# Reading a minibinder's interface with 5-carboxymethyl-2-hydroxymuconate isomerase

The surface covered by this binder has two neighbouring parts. One is a stretch where a helix runs out into a loop, exposing backbone groups, a histidine and a tyrosine. The other is a proline-bearing loop and the start of the helix that follows it. Both belong to 5-carboxymethyl-2-hydroxymuconate isomerase from Cupriavidus, and a 67-residue minibinder meets them with two helices and a short tail.

Target sequence: MPHLITETTRQLADRIDFAQVFAGVHRELAGHGYAQLADLKSRLLVAEVALTGDDPEAGFIVTHLVMTNARPEPVQAAMAAVVLAHTAAAVRQAAFAGNVQVCVLHRLAAQGTYGKTVVVSPGAA

Starting binder sequence: SMTPEELSELQIELFEKQEEANVFFEGAFERLEREGGSEEEVAALAEARNANNQVYLATLKALPGWS

Structure prediction before any mutation:
């Protein structure tokens, strides 16, 4: 049940519609059968202080793709490629002046300790 | 009973078949669009792709050690 935790700079967060990026990623991951659409959860975290090397004009976008089930490396690579492609396209559309490093890190949640429940909203009266 | 290595190999085989299906459906959508397929025909193909995706995911969930 993948989680996407994306970290970036204020400058990039202000120029990119990450809600639209996440929607595209979710649609493609589910469309390829890599995950159930409803199980994909994404959020953006903006660093209060950020620096790439010694260049204040450079940016980064780092996504942690957190898996709850171990997947073989080819599956991990295919999922990461979807995230990379959508994120990179968003950077190009934003016409950001500096260089941007776009990264995906795979993480595996400890097996057997991941808990999930669905709290169903009460129906309207 | 399956060893961890046998389980990993099975997961890779399932993934390879799923990727073949993805290529097939992408080509089928492109052909349908090129030949003027109706919205109803596109929706039916999308439902078939979703059904294949559900079989793949259900198969993975049935494997030993899936959590």
């Amino acid at each position: 049940m993948p989680h996407l935790i994306t970290e970036t700079t204020r400058q990039l967060a202000d120029r990119i519609d990450f809600a639209q990026v996440f929607a595209g990623v979710h649609r493609e991951l589910a469309g390829h059968g890599y995950a159930q659409l409803a199980d994909l959860k994404s959020r953006l975290l903006v660093a209060e202080v950020a620096l790439t090397g010694d260049d204040p004009e450079a940016g980064f976008i780092v996504t942690h793709l957190v898996m709850t089930n171990a997947r073989p490396e080819p599956v991990q690579a295919a999922m990461a490629a979807v995230v990379l492609a959508h994120t990179a396209a968003a950077v190009r559309q934003a016409a950001f002046a500096g260089n941007v490093q776009v990264c995906v890190l795979h993480r595996l949640a400890a097996q057997g300790t991941y808990g999930k429940t669905v709290v169903v909203s009460p129906g309207a009266a | 009973s399956m060893t961890p290595e046998e389980l990993s190999e099975l997961q890779i085989e399932l993934f390879e078949k799923q990727e073949e299906a993805n290529v097939f459906f992408e080509g089928a959508f492109e052909r349908l669009e090129r030949e003027g397929g109706s919205e109803e025909e596109v929706a039916a193909l999308a439902e078939a792709r979703n059904a294949n995706n559900q079989v793949y995911l259900a198969t993975l969930k049935a494997l030993p050690g899936w959590s």

Every complex here is a computer model, and every binding outcome is predicted from those models rather than measured. Each mutant makes one swap in the best design so far and is compared with that design.

## Helix 1 beside the target's Y34 and H32

Problem: Binder E19, in helix 1, hydrogen-bonds to target Y34 and also lies against it. What happens to predicted binding when the binder carries E19R?

Solution: Binding probably deteriorates, and the swap is dropped. The model finds no dependable placement for this mutant, so its contacts cannot be read. Glutamate readily accepts a hydrogen bond from a tyrosine hydroxyl, and the longer, positively charged arginine is unlikely to fill the same role.

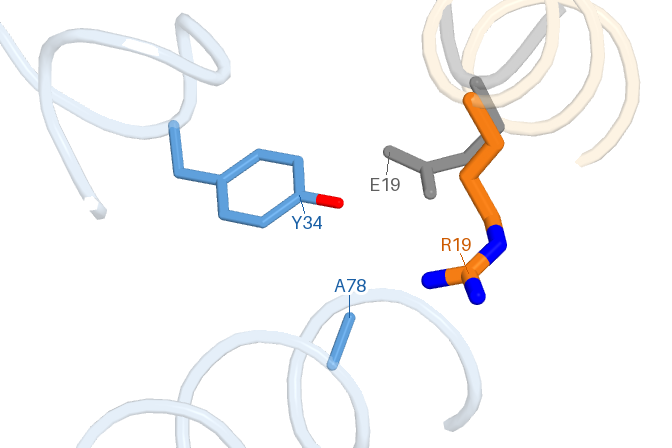
E19R is shown near target Y34 and A78, with the old side chain in gray, the new one in orange and target residues in blue. Each close-up shows one of several predicted models, with close polar atoms joined by dashes; the text counts only contacts that most of the models share.

Problem: Binder F15, in helix 1, nestles among target Y34, P74, V75 and A78. Compare the F15Y mutant with the best design so far: which is predicted to bind more tightly?

Solution: The best design so far does, so F15 stays. Tyrosine still meets Y34, P74 and V75 but loses A78, and binder E19 no longer rests against Y34. The added hydroxyl may be an awkward fit in this largely nonpolar patch, shifting the ring and its neighbour.

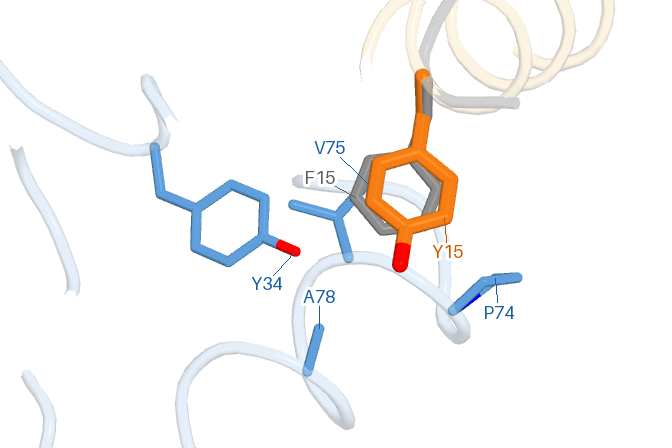
F15Y is shown with target Y34, P74, V75 and A78.

Problem: Further along helix 1, binder E26 hydrogen-bonds to target H32. Determine whether the E26Y mutant retains, exceeds or falls short of the predicted binding of the best design so far.

Solution: It retains it, and with no gain the swap is set aside. The tyrosine makes no lasting contact with the target. The lost hydrogen bond therefore seems to be worth little, perhaps because binder Q18 and N22 also engage H32.

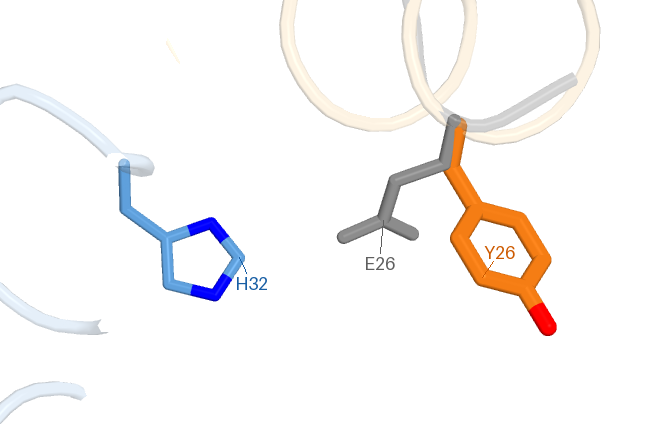
E26Y is shown with target H32.

## The two helices along the target's loops

Problem: Binder L57, in helix 2, lies against target A35 and Q36. What verdict would you give L57F for predicted binding?

Solution: Strongly unfavourable; predicted binding drops sharply, and leucine is kept. The mutant has no reliable modelled position on the target. Phenylalanine is hydrophobic too, but its broad, rigid ring may not fit the space that leucine occupies against this loop.

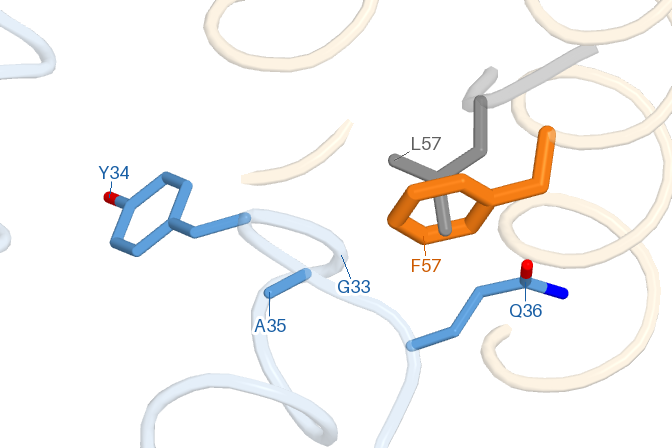
L57F is shown with target G33, Y34, A35 and Q36.

Problem: Binder Q11, in helix 1, leans on target P72. What happens to predicted binding with Q11V?

Solution: Binding probably weakens, so Q11 remains. Where this mutant sits on the target is uncertain. Valine branches right beside the backbone and suits a helix less well than glutamine, so it may lack the reach and flexibility to lie along the proline in the same way.

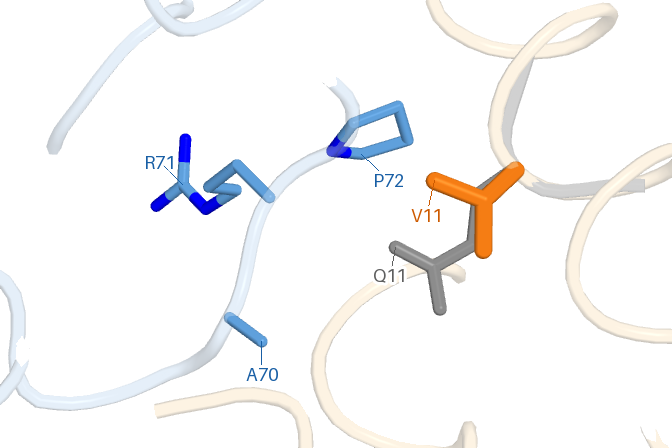
Q11V, laid onto the earlier design's pose, is shown with target A70, R71 and P72.

Problem: Binder Q54, in helix 2, hydrogen-bonds to target Q36. Which is expected to bind more tightly, the Q54N mutant or the best design so far?

Solution: Neither; they look equivalent in the models, and Q54 stays. Asparagine also hydrogen-bonds to Q36. It offers the same amide group on a shorter arm, and the flexible target glutamine can presumably accommodate either length.

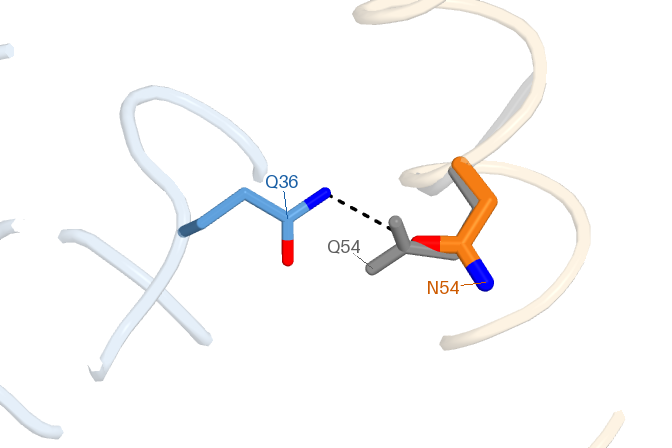
Q54N is shown with target Q36.

Problem: Binder N22, in helix 1, sits against target H32 and hydrogen-bonds to its backbone. Does the N22D mutant retain, exceed or fall short of the predicted binding of the best design so far?

Solution: It falls far short and is discarded. The model cannot settle on a bound arrangement. Aspartate has nearly the shape of asparagine, but it is negatively charged and cannot donate a hydrogen bond. If N22 donates to a backbone carbonyl, the swap would replace that bond with repulsion between oxygens.

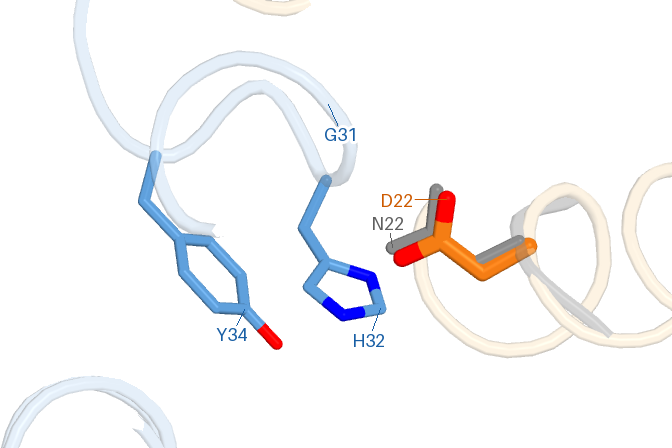
N22D is shown with target G31, H32 and Y34.

## The tail and the helices around it

Problem: Binder W66, in the tail, rests against target N69 and R71. What is your verdict on W66Y?

Solution: Neutral; predicted binding is flat, and the swap is not adopted. Tyrosine stays against N69 and forms a hydrogen bond to R71, while the backbone of binder S67 loses its bond to N69. The gain and the loss may roughly cancel.

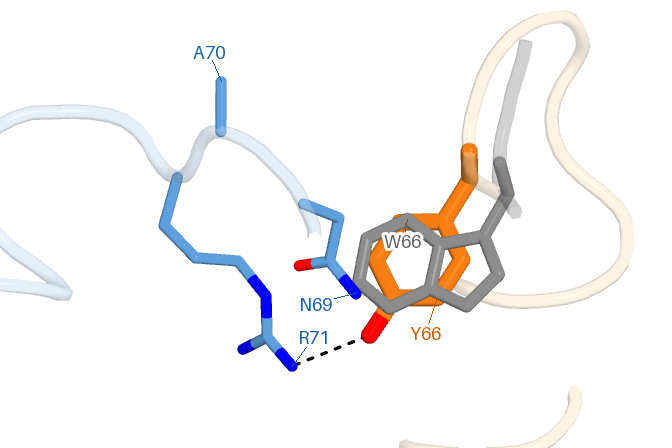
W66Y is shown with target N69, A70 and R71.

Problem: Binder S8, early in helix 1, only grazes target P72. What happens to predicted binding when the binder carries S8N?

Solution: Binding probably improves, and this mutant becomes the best design so far. Asparagine makes firm contact with P72, joining binder Q11 and I12 around the proline. The likely benefit is its extra reach, which closes a gap that serine is too small to fill.

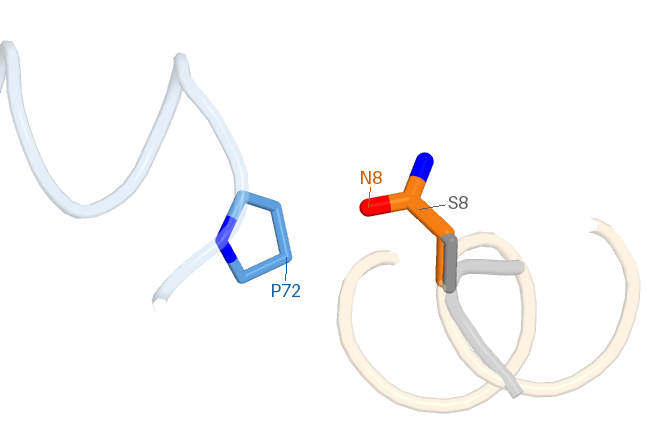
S8N is shown with target P72.

Problem: In the design that now carries S8N, consider binder L57 again, against target A35 and Q36. Which is predicted to bind more tightly, the L57A mutant or the best design so far?

Solution: The best design so far, by a wide margin, so L57 stays. No trustworthy complex emerges for the mutant. Alanine probably leaves a hollow where leucine meets the loop. Since the larger phenylalanine also fares badly, the position appears to need a particular size and shape as well as nonpolar character.

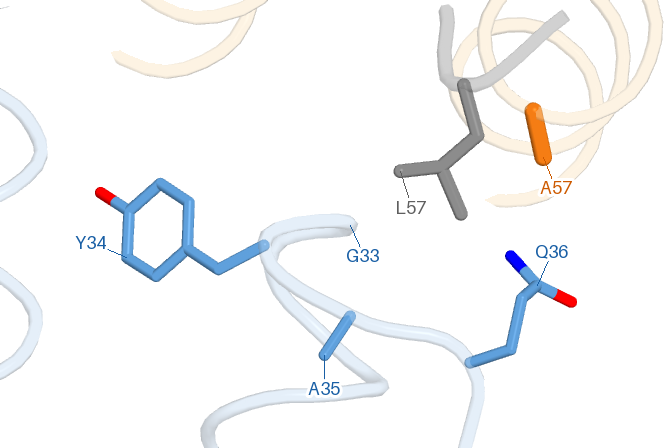
L57A is shown with target G33, Y34, A35 and Q36.

Problem: Binder F15 contacts target Y34, P74, V75 and A78. Determine whether F15W retains, exceeds or falls short of the predicted binding of the best design so far.

Solution: It falls short and is not carried forward. Tryptophan repeats the pattern of tyrosine: it keeps Y34, P74 and V75, loses A78, and binder E19 stops resting against Y34. Both replacements are larger than phenylalanine and add a polar group, so the patch seems best matched to a plain phenyl ring.

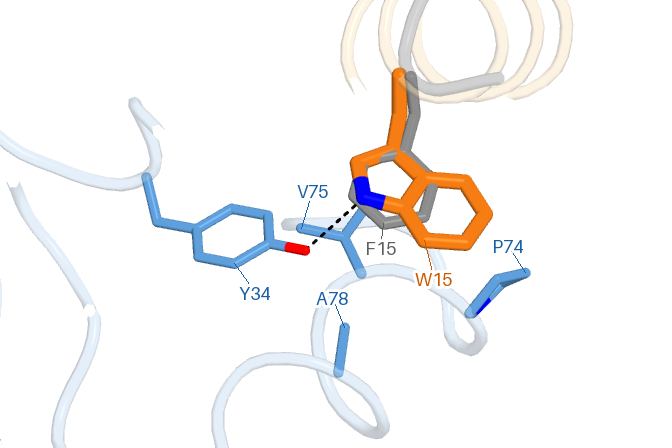
F15W is shown with target Y34, P74, V75 and A78.

Problem: Binder A28, in helix 1, has no persistent contact with the target. What verdict would you give A28E?

Solution: Favourable; predicted binding goes up, and the best design so far now carries S8N/A28E. The glutamate makes no persistent contact either, so the contacts do not explain the gain. An effect on the binder's own fold or overall charge is possible, but that is conjecture.

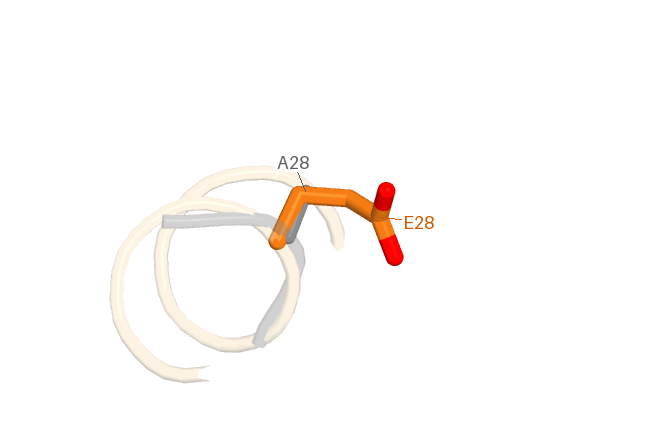
A28E is shown with no target residue close enough to be drawn.

Problem: Binder Q11 lies against target P72, now alongside binder N8. What happens to predicted binding with Q11I?

Solution: Binding probably deteriorates, and glutamine is kept. Isoleucine still touches P72, but binder S67 in the tail loses its hydrogen bonds to target N69. Like valine, isoleucine branches next to the backbone, and that shape may nudge the binder out of its preferred seat. Making this position more hydrophobic helps in neither prediction.

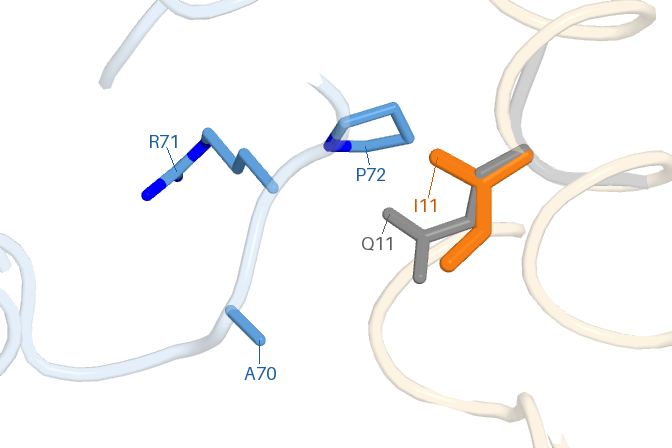
Q11I is shown with target A70, R71 and P72.

## Helix 2 and the tip of the tail

Problem: Binder E39, near the start of helix 2, does not consistently touch the target. Compare E39P with the best design so far: which is expected to bind more tightly?

Solution: Neither; the predictions are about level, and E39 stays. Proline also makes no regular contact with the target. Although it disrupts the middle of a helix, proline is often tolerated in the first turn, which may be why it costs nothing here.

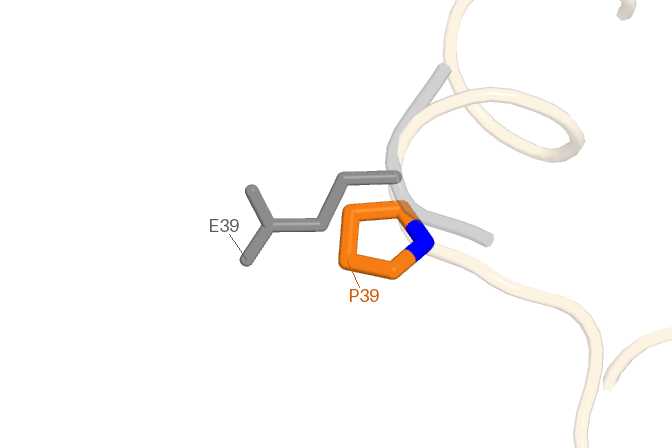
E39P is shown with no target residue near enough to appear.

Problem: In the best design so far, binder S67 hydrogen-bonds to the backbone of target T68, and to target N69 through both its side chain and its backbone. Does S67D retain, exceed or fall short of that design's predicted binding?

Solution: It retains it, and the swap is left out. Aspartate keeps the backbone bond to N69, gives up the other bonds and gains one to the backbone of target G112. The end of the chain is probably mobile enough to trade one polar partner for another.

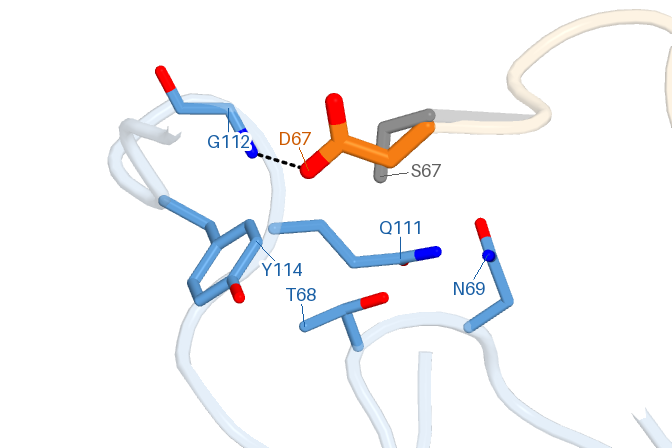
S67D is shown with target T68, N69, Q111, G112 and Y114.

Problem: Binder R49, in helix 2, lies against target G31. What is your verdict on R49H?

Solution: Neutral; predicted binding holds steady, so R49 remains. Histidine hydrogen-bonds to the backbone of G31, and binder L57 picks up a contact with target G33. These may only make up for the lost arginine contact, a reminder that new contacts need not bring a predicted gain.

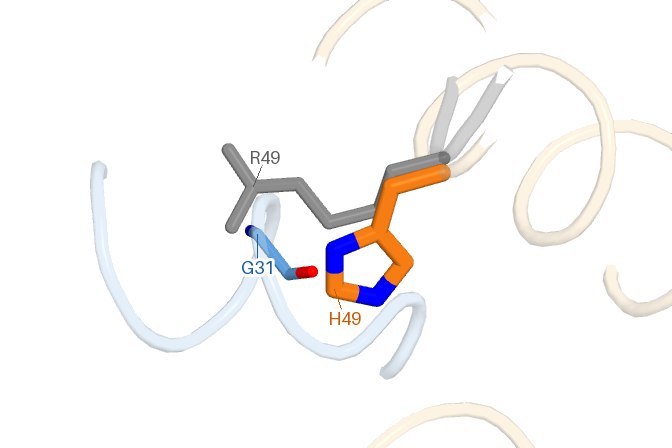
R49H is shown with target G31.

## What this target wants from a binder

The best design overall carries S8N/A28E. It is predicted to bind far better than the starting binder, and its interface is modelled with confidence.

Final binder sequence: SMTPEELNELQIELFEKQEEANVFFEGEFERLEREGGSEEEVAALAEARNANNQVYLATLKALPGWS

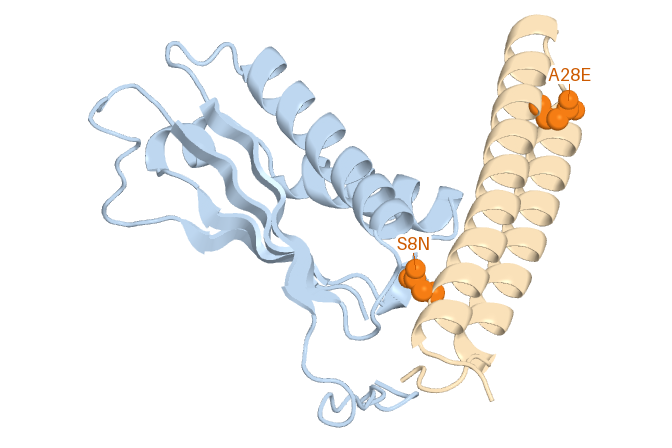
The whole final complex is shown with the target in pale blue, the binder in pale orange and the side chains that differ from the start as orange spheres.

The predictions favour closely fitted nonpolar side chains at two binder positions: phenylalanine at 15, among target Y34, P74, V75 and A78, and leucine at 57, against target A35 and Q36. They also favour particular polar partners, with a neutral amide at 22 for the backbone of target H32 and glutamate at 19 for target Y34. Around target P72, they prefer asparagine to serine at 8 and an unbranched glutamine at 11. Glutamate at 28 is favoured too, for no reason visible at the interface.

Binder positions 26, 39, 49, 54, 66 and 67 each tolerate the one alternative tried. Binder I12, Q18, N53 and Y56 contact the target but are never swapped, so their importance is untested. The changes that the predictions warn against are a larger ring at 15, arginine at 19, valine or isoleucine at 11 and, most strongly, aspartate at 22 or replacing the leucine at 57 with something much smaller or bulkier.